# Reading a nanobody interface against a Chloropicon cupin

The starting design is a 124-residue nanobody that sits on a cupin from Chloropicon, mainly against its strands and a short helix. All structures and binding effects here are computed, not measured in a laboratory.

Target sequence: MPPLEKQTFGQGDVKDFPKAQVVTNIHSNFRISKLTVQPGWKWSECIKPLAGTDSCQVAHCGVVTEGSMCVKMEDGTEQTFNAGDSFYIPPGHDGWVVGDTPMVGYEFATRSENVWNTDKKE

Starting nanobody: QVQLVESGGGLVQAGGSLRLSCAASERLSSYWDMGWFRQAPGKEREFVAAIDYDGRIIDYADSVKGRFTISRDNNKNTISLQMNSLKPEDTAVYYCAAAFYSINTGDEENYVHWGQGTQVTVSS

The two are predicted to dock like this:
């Protein structure tokens, strides 16, 4: 069992993208990234030239705390996520900030499979 | 398109070591994470290890922690997997893979470039 842990996002690992910043805090059994995404950001315009894929192939799960993001899947399904919403976004999408307010959100990942699964034996 | 080619597989006795390498056909930008996956006969492919561009975010599956070490040489466009204290259950085809930057290293759905694999066989 990991100890009590705290890390401030101001000291996290920073990755800069066009019109966006991702800061990642690394914990013993999980990671959490703070995403700050500016108005005018759209994956197909800002990130696609870097990724080289037709759509975002990264799955995301997390929460939005400020602003709004619209996501459109390759099958045409569309959803807008507002402050207070949690999300799971599968591979194969485009996304963009809605309105004039930056979107701030937090994404989560485990360092090992099944950290949150009660079936895992420790 | 980026092509990934694994090498270094082979037959080794339990307790032994192997070093796998993966070469990318072109330089990947600092936005790309790299990883190793493996598939044993009759089993689903599973995550082994991942490393970001700067070597700051490194992840291992619990089953290999302390025995395997992932490393990355961006000047040579390669990643490596040093595998020590090998066990028969480590027998599998090992795949190199790449994903555009993601916090989630263990989800193979995020990986869009894959090698053809290299066989590792650990005899008892």
């Amino acid at each position: 069992m990991p100890p009590l842990e705290k890390q401030t996002f101001g000291q996290g690992d920073v990755k800069d993208f066009p019109k966006a910043q991702v800061v990642t805090n690394i914990h013993s059994n999980f990671r959490i990234s703070k995403l700050t995404v500016q108005p005018g950001w759209k994956w197909s315009e800002c990130i696609k030239p870097l990724a080289g894929t037709d759509s975002c192939q990264v799955a995301h799960c997390g929460v939005v705390t400020e602003g709004s993001m619209c996501v459109k899947m390759e099958d045409g399904t569309e959803q807008t996520f507002n402050a207070g919403d949690s999300f799971y976004i599968p591979p194969g999408h485009d996304g963009w900030v809605v309105g004039d307010t930056p979107m701030v959100g937090y994404e989560f990942a485990t360092r090992s499979e099944n950290v949150w699964n009660t079936d895992k034996k420790e | 398109q980026v092509q990934l080619v694994e090498s270094g597989g082979g037959l080794v006795q339990a307790g032994g070591s192997l070093r796998l390498s993966c070469a990318a056909s072109e330089r990947l930008s600092s936005y790309w994470d790299m990883g190793w996956f493996r598939q044993a006969p009759g089993k689903e492919r599973e995550f082994v290890a991942a490393i970001d561009y700067d070597g700051r975010i490194i992840d291992y599956a619990d089953s290999v922690k302390g025995r395997f070490t992932i490393s990355r040489d961006n000047n040579k466009n390669t990643i490596s997997l040093q595998m020590n204290s090998l066990k028969p259950e480590d027998t599998a085809v090992y795949y190199c893979a790449a994903a555009f930057y993601s916090i989630n290293t263990g989800d193979e759905e995020n990986y869009v470039h894959w090698g053809q694999g290299t066989q590792v066989t650990v005899s008892s």

Numbering runs sequentially along each chain, without an antibody scheme. The nanobody's Y31 and F100 rest against target F17 and L50, while its I103 lies on the target strands around S33 and F108. In CDR2, R56 forms a salt bridge with target D13, and D59 with target R31 and R111. Every mutation is made in the template, the best nanobody so far.

## 1. Position 103

How would you describe the impact of I to L at position 103? Negligible, by prediction, so the template stays. This CDR3 leucine keeps much of the isoleucine's packing, trading target I32 for E107, but loses the backbone hydrogen bond to target R31. Similar size and hydrophobicity may make it a fair substitute.

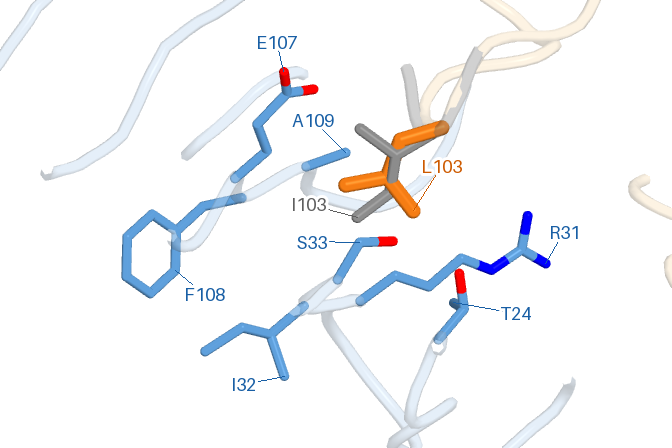
I to L at position 103 near target R31, S33 and F108, with the old side chain gray, the new one orange and target residues blue. These views use one predicted model apiece and draw its polar contacts as dashes; the discussion ignores those that don't recur across predictions.

## 2. Positions 102 and 103

Is S to I at position 102, with I to R at position 103, beneficial, detrimental or neutral? Detrimental, the prediction says. The original residues touch target V58 and the strands around S33, but the mutant cannot be placed reliably. A long, charged arginine may fit poorly there, though either mutation could be responsible.

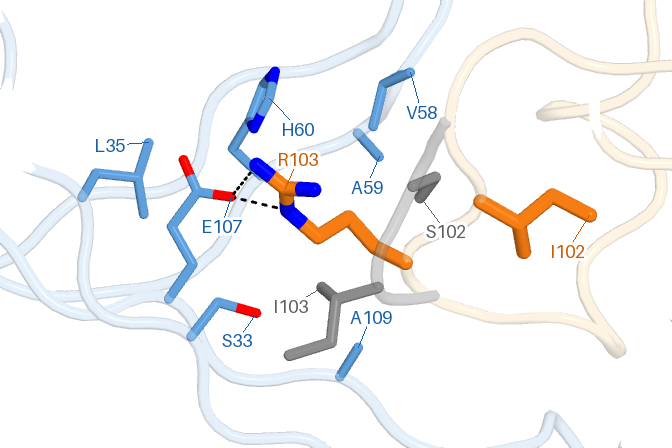
S to I at position 102 and I to R at position 103, near target S33, V58 and E107.

## 3. Positions 53 and 104

Does Y to W at position 53, with N to G at position 104, gain binding? Yes, it is predicted to, and this design becomes the template. In CDR2, the tyrosine has no lasting contact, whereas the larger tryptophan lies against target K15 and F17. The nanobody's D52 and D54 also gain salt bridges to that lysine. Position 104 only grazes target A109 either way, so the tryptophan is the likelier contributor, though it is not tested alone.

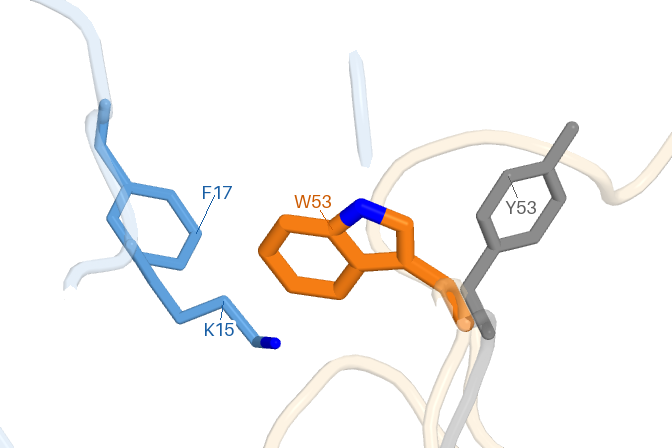
Y to W at position 53, beside target K15 and F17.

## 4. Positions 56 and 103

What do R to S at position 56 and I to L at position 103 do to binding? They impair it in the model. Serine hydrogen-bonds to target D13 and K15 but gives up the arginine's salt bridge to D13, while leucine retains only target S33 and E107. Leucine alone was neutral earlier, which casts suspicion on the lost charge, but its packing is also thinner here.

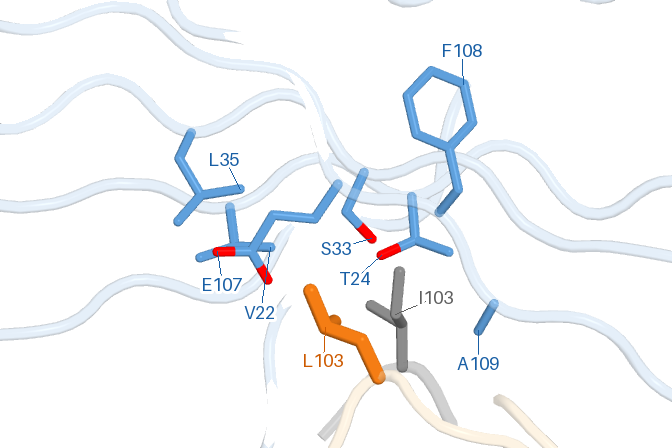
I to L at position 103, near target S33, E107 and F108.

## 5. Position 106

Would G to M at position 106 be a step backward? No, it is a predicted step forward, and the template now carries it. Glycine makes no steady contact from this CDR3 position, while methionine reaches target R111 and S112. Its flexible, nonpolar chain plausibly covers loop surface that was going unused.

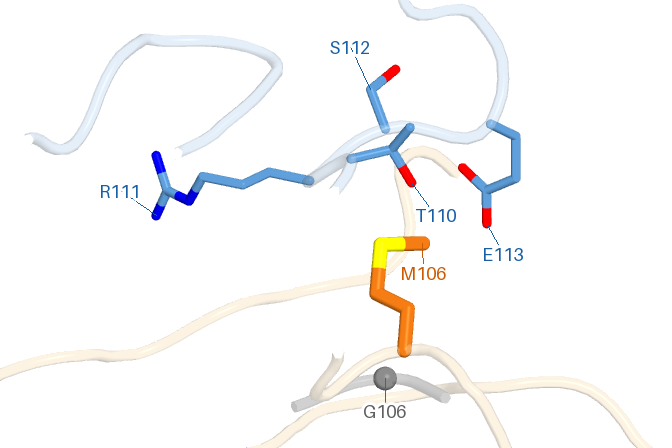
G to M at position 106, beside target R111 and S112.

## 6. Positions 32 and 106

Would a design with W to F at position 32 and M to W at position 106 outcompete the template? No, it is expected to lose by a wide margin. Phenylalanine in CDR1 still touches target A51. The new tryptophan meets target R31 and R111 but leaves S112, and the nanobody's I58 and D62 lose hydrogen bonds to that loop. The rigid ring may crowd it, though the smaller residue at 32 could also matter.

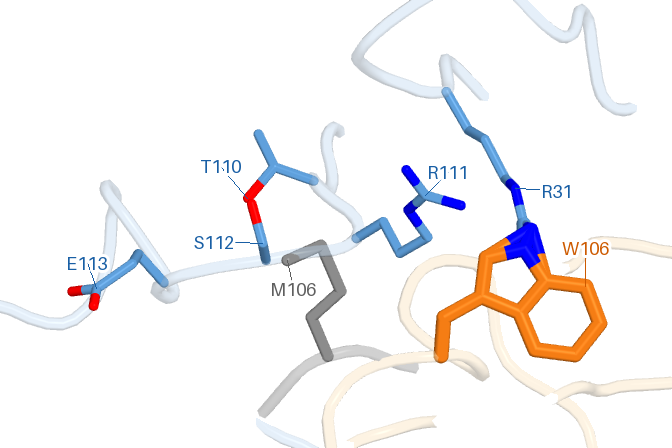
M to W at position 106, near target R31, R111 and S112.

## 7. Position 109

How does E to G at position 109 affect binding? Hardly at all in the prediction, and the template is unchanged. Both residues merely brush target Q57, suggesting that this CDR3 side chain contributes little.

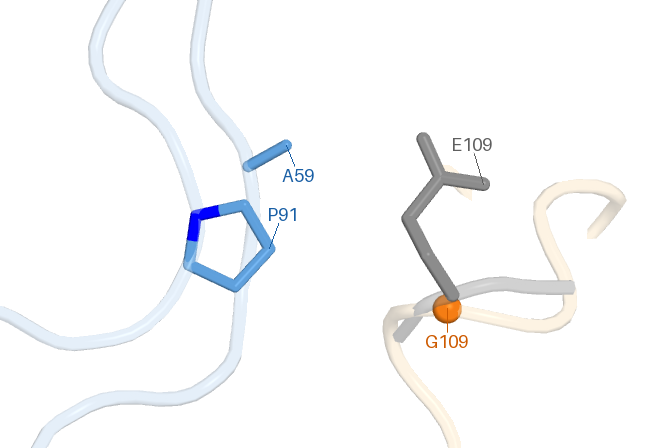
E to G at position 109, near target A59 and P91.

## 8. Position 56

Which label suits R to Y at position 56: beneficial, detrimental or neutral? Strongly detrimental, as modelled. Tyrosine rests on target D13, T24 and I26 and hydrogen-bonds to the T24 backbone, but the salt bridge to D13 disappears. The nanobody's I57 also loses its contacts with target D13 and T24. As with serine, new neutral contacts apparently cannot replace the charge pair.

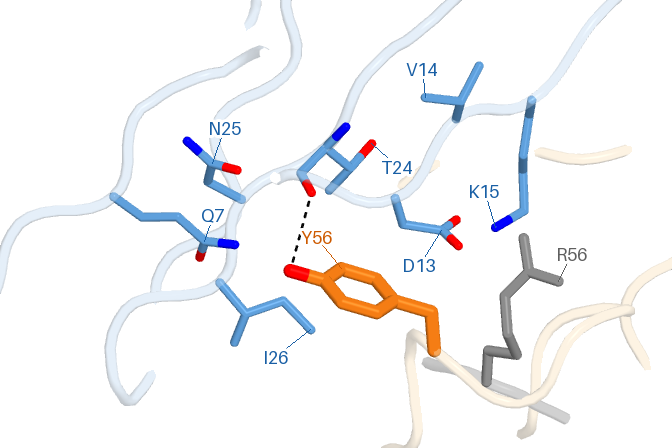
R to Y at position 56, near target D13, T24 and I26.

## 9. Positions 30 and 57

Should S to K at position 30, with I to F at position 57, count as a gain of binding? Yes, a predicted gain, and both mutations enter the template. Position 30 has no persistent contact before or after. At 57, phenylalanine keeps target T24 and I26 and exchanges D13 for R31. An aromatic ring suits a hydrophobic patch bordered by arginine, so it may explain the gain, although the mutations are not separated.

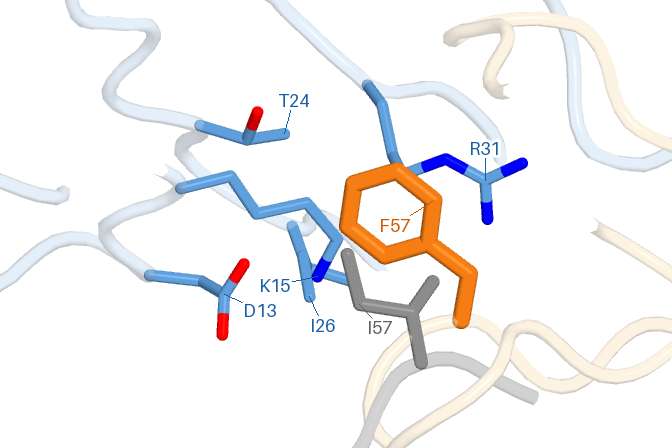
I to F at position 57, near target T24, I26 and R31.

## 10. Position 52

Briefly, what does D to S at position 52 do? It sharply impairs predicted binding. Aspartate pairs with target K15, while serine finds no stable partner, and the nanobody's D54 loses its own bridge to K15. The two acids seem to hold this lysine together.

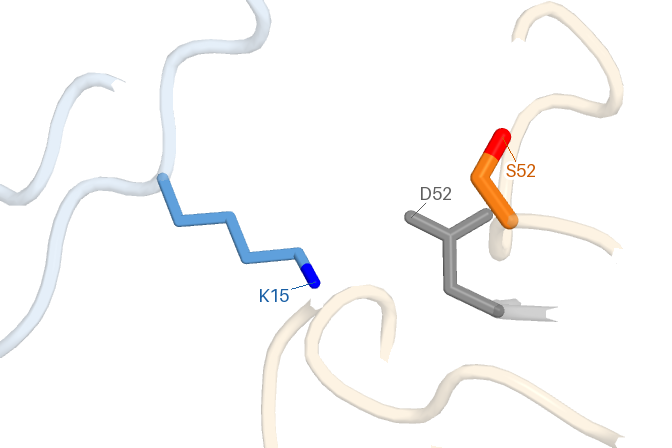
D to S at position 52, beside target K15.

## 11. Position 105

Is T to S at position 105 a step backward? Yes, computed binding worsens. Both CDR3 side chains hydrogen-bond to target R31, so the contacts do not explain the loss. Threonine's methyl group might help steady the loop.

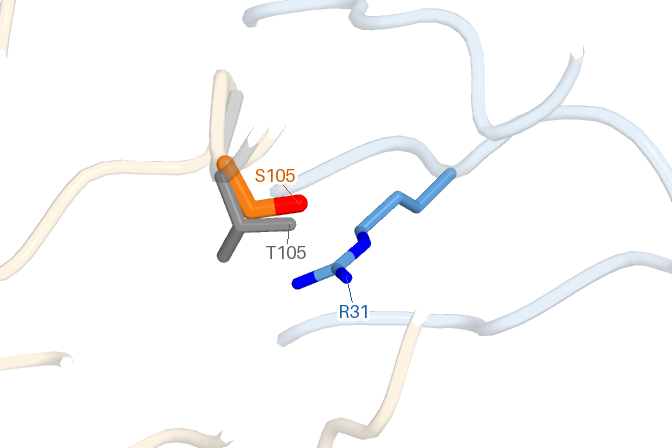
T to S at position 105, beside target R31.

## 12. Position 100

Could F to V at position 100 beat the template? No, it is predicted to fall far behind. Phenylalanine spans target F17, I47, L50 and A51, whereas valine reaches only the last two. The nanobody's salt bridges to target K15 vanish too. This hydrophobic patch appears to need a large side chain.

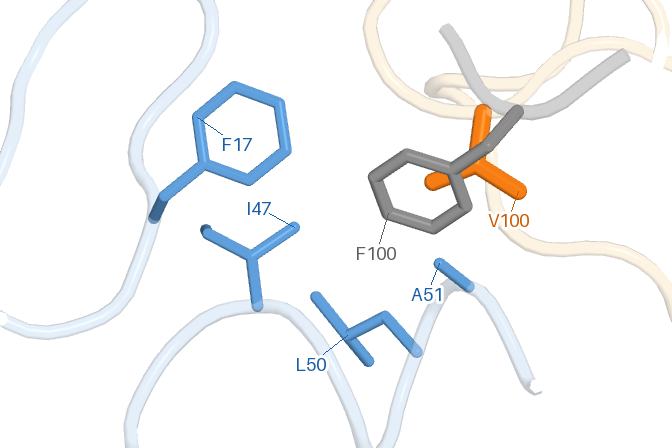
F to V at position 100, among target F17, I47, L50 and A51.

## 13. Position 103

What is the impact of I to K at position 103? Very negative, according to the model. Lysine gains a salt bridge to target E107 and touches V22 and S33, but abandons R31, I32, F108 and A109. One charge pair seems a poor exchange for snug nonpolar packing, consistent with the earlier arginine design.

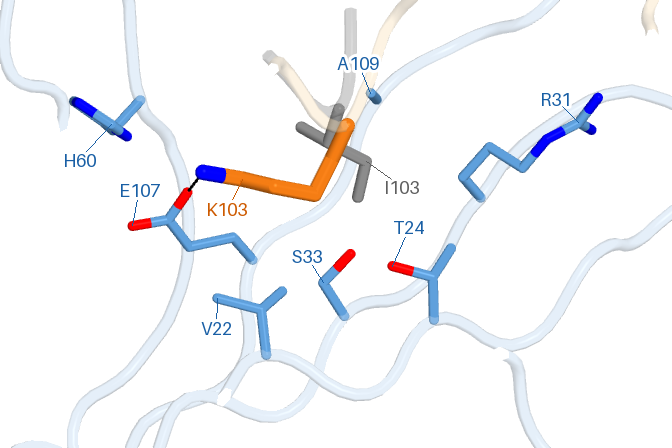
I to K at position 103, near target V22, S33 and E107.

## 14. Positions 54 and 103

Would you call D to N at position 54, with I to L at position 103, beneficial, detrimental or neutral? Severely detrimental, by prediction. In the template, D54 bridges to target K15 despite lying near the like-charged D13, and I103 rests on the strands. The mutant yields no trustworthy binding position. Losing the charge is a plausible cause, but leucine may share the blame.

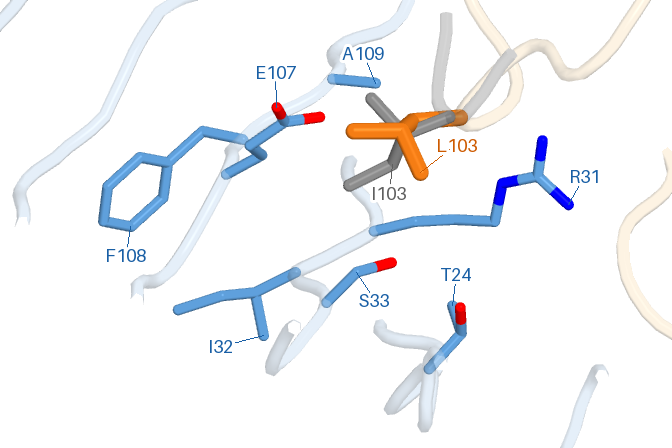
I to L at position 103, near target R31, S33 and F108.

## 15. Positions 59 and 103

Does D to F at position 59, with I to T at position 103, gain binding? No, the predicted loss is large. Phenylalanine leans on target I26 and R31 but forfeits the salt bridges to R31 and R111. Threonine hydrogen-bonds to target S33 while dropping I32 and E107. The nanobody shifts as a whole, and either mutation could be the reason.

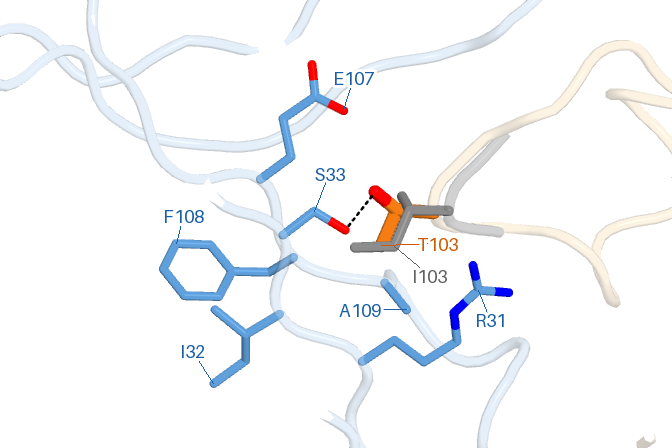
I to T at position 103, near target R31, S33 and F108.

## 16. Positions 31 and 56

How does binding respond to Y to G at position 31 with R to Q at position 56? It drops steeply in the model. Glycine loses the tyrosine's packing against target F17 and L50, and glutamine only skims target D13. Hydrophobic cover and a salt bridge go together, so their costs cannot be separated.

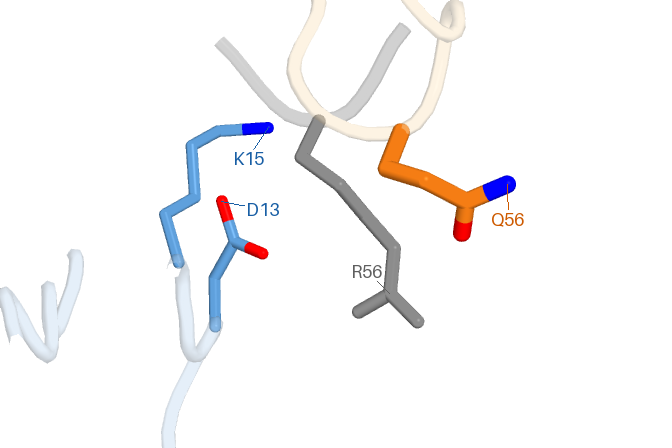
R to Q at position 56, near target D13 and K15.

## What this target favors

The best nanobody is design 9, carrying K30, W53, F57, G104 and M106. Its modelled interface is confident, and its predicted binding is far better than that of the starting design.

Final nanobody: QVQLVESGGGLVQAGGSLRLSCAASERLSKYWDMGWFRQAPGKEREFVAAIDWDGRFIDYADSVKGRFTISRDNNKNTISLQMNSLKPEDTAVYYCAAAFYSIGTMDEENYVHWGQGTQVTVSS

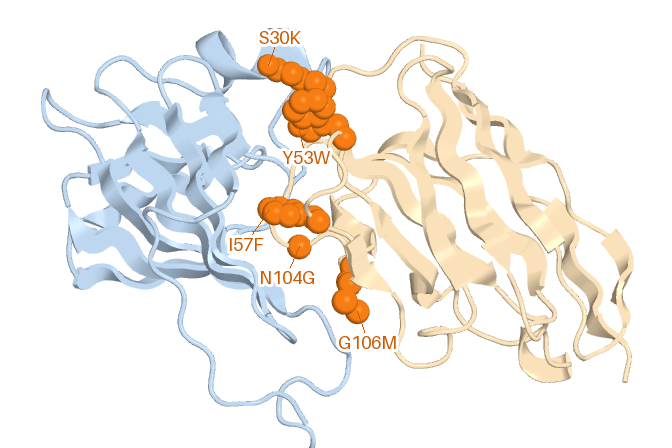
The final complex, with the target pale blue, the nanobody pale orange and side chains that differ from the start as orange spheres.

The predictions favor matched charges in CDR2: acids at 52 and probably 54 for target K15, arginine at 56 for target D13, and probably an acid at 59 for target R31 and R111.

They also favor well-fitted nonpolar groups. F100, probably with Y31, covers the patch around target F17 and L50, I103 fits the strands, and M106 reaches target R111. Aromatics at 53 and 57 appear in improved designs, and threonine is preferred to serine at 105.

The changes to avoid are neutralizing the CDR2 charges, shrinking F100, placing a positive charge at 103 and, less certainly, putting a bulky ring at 106.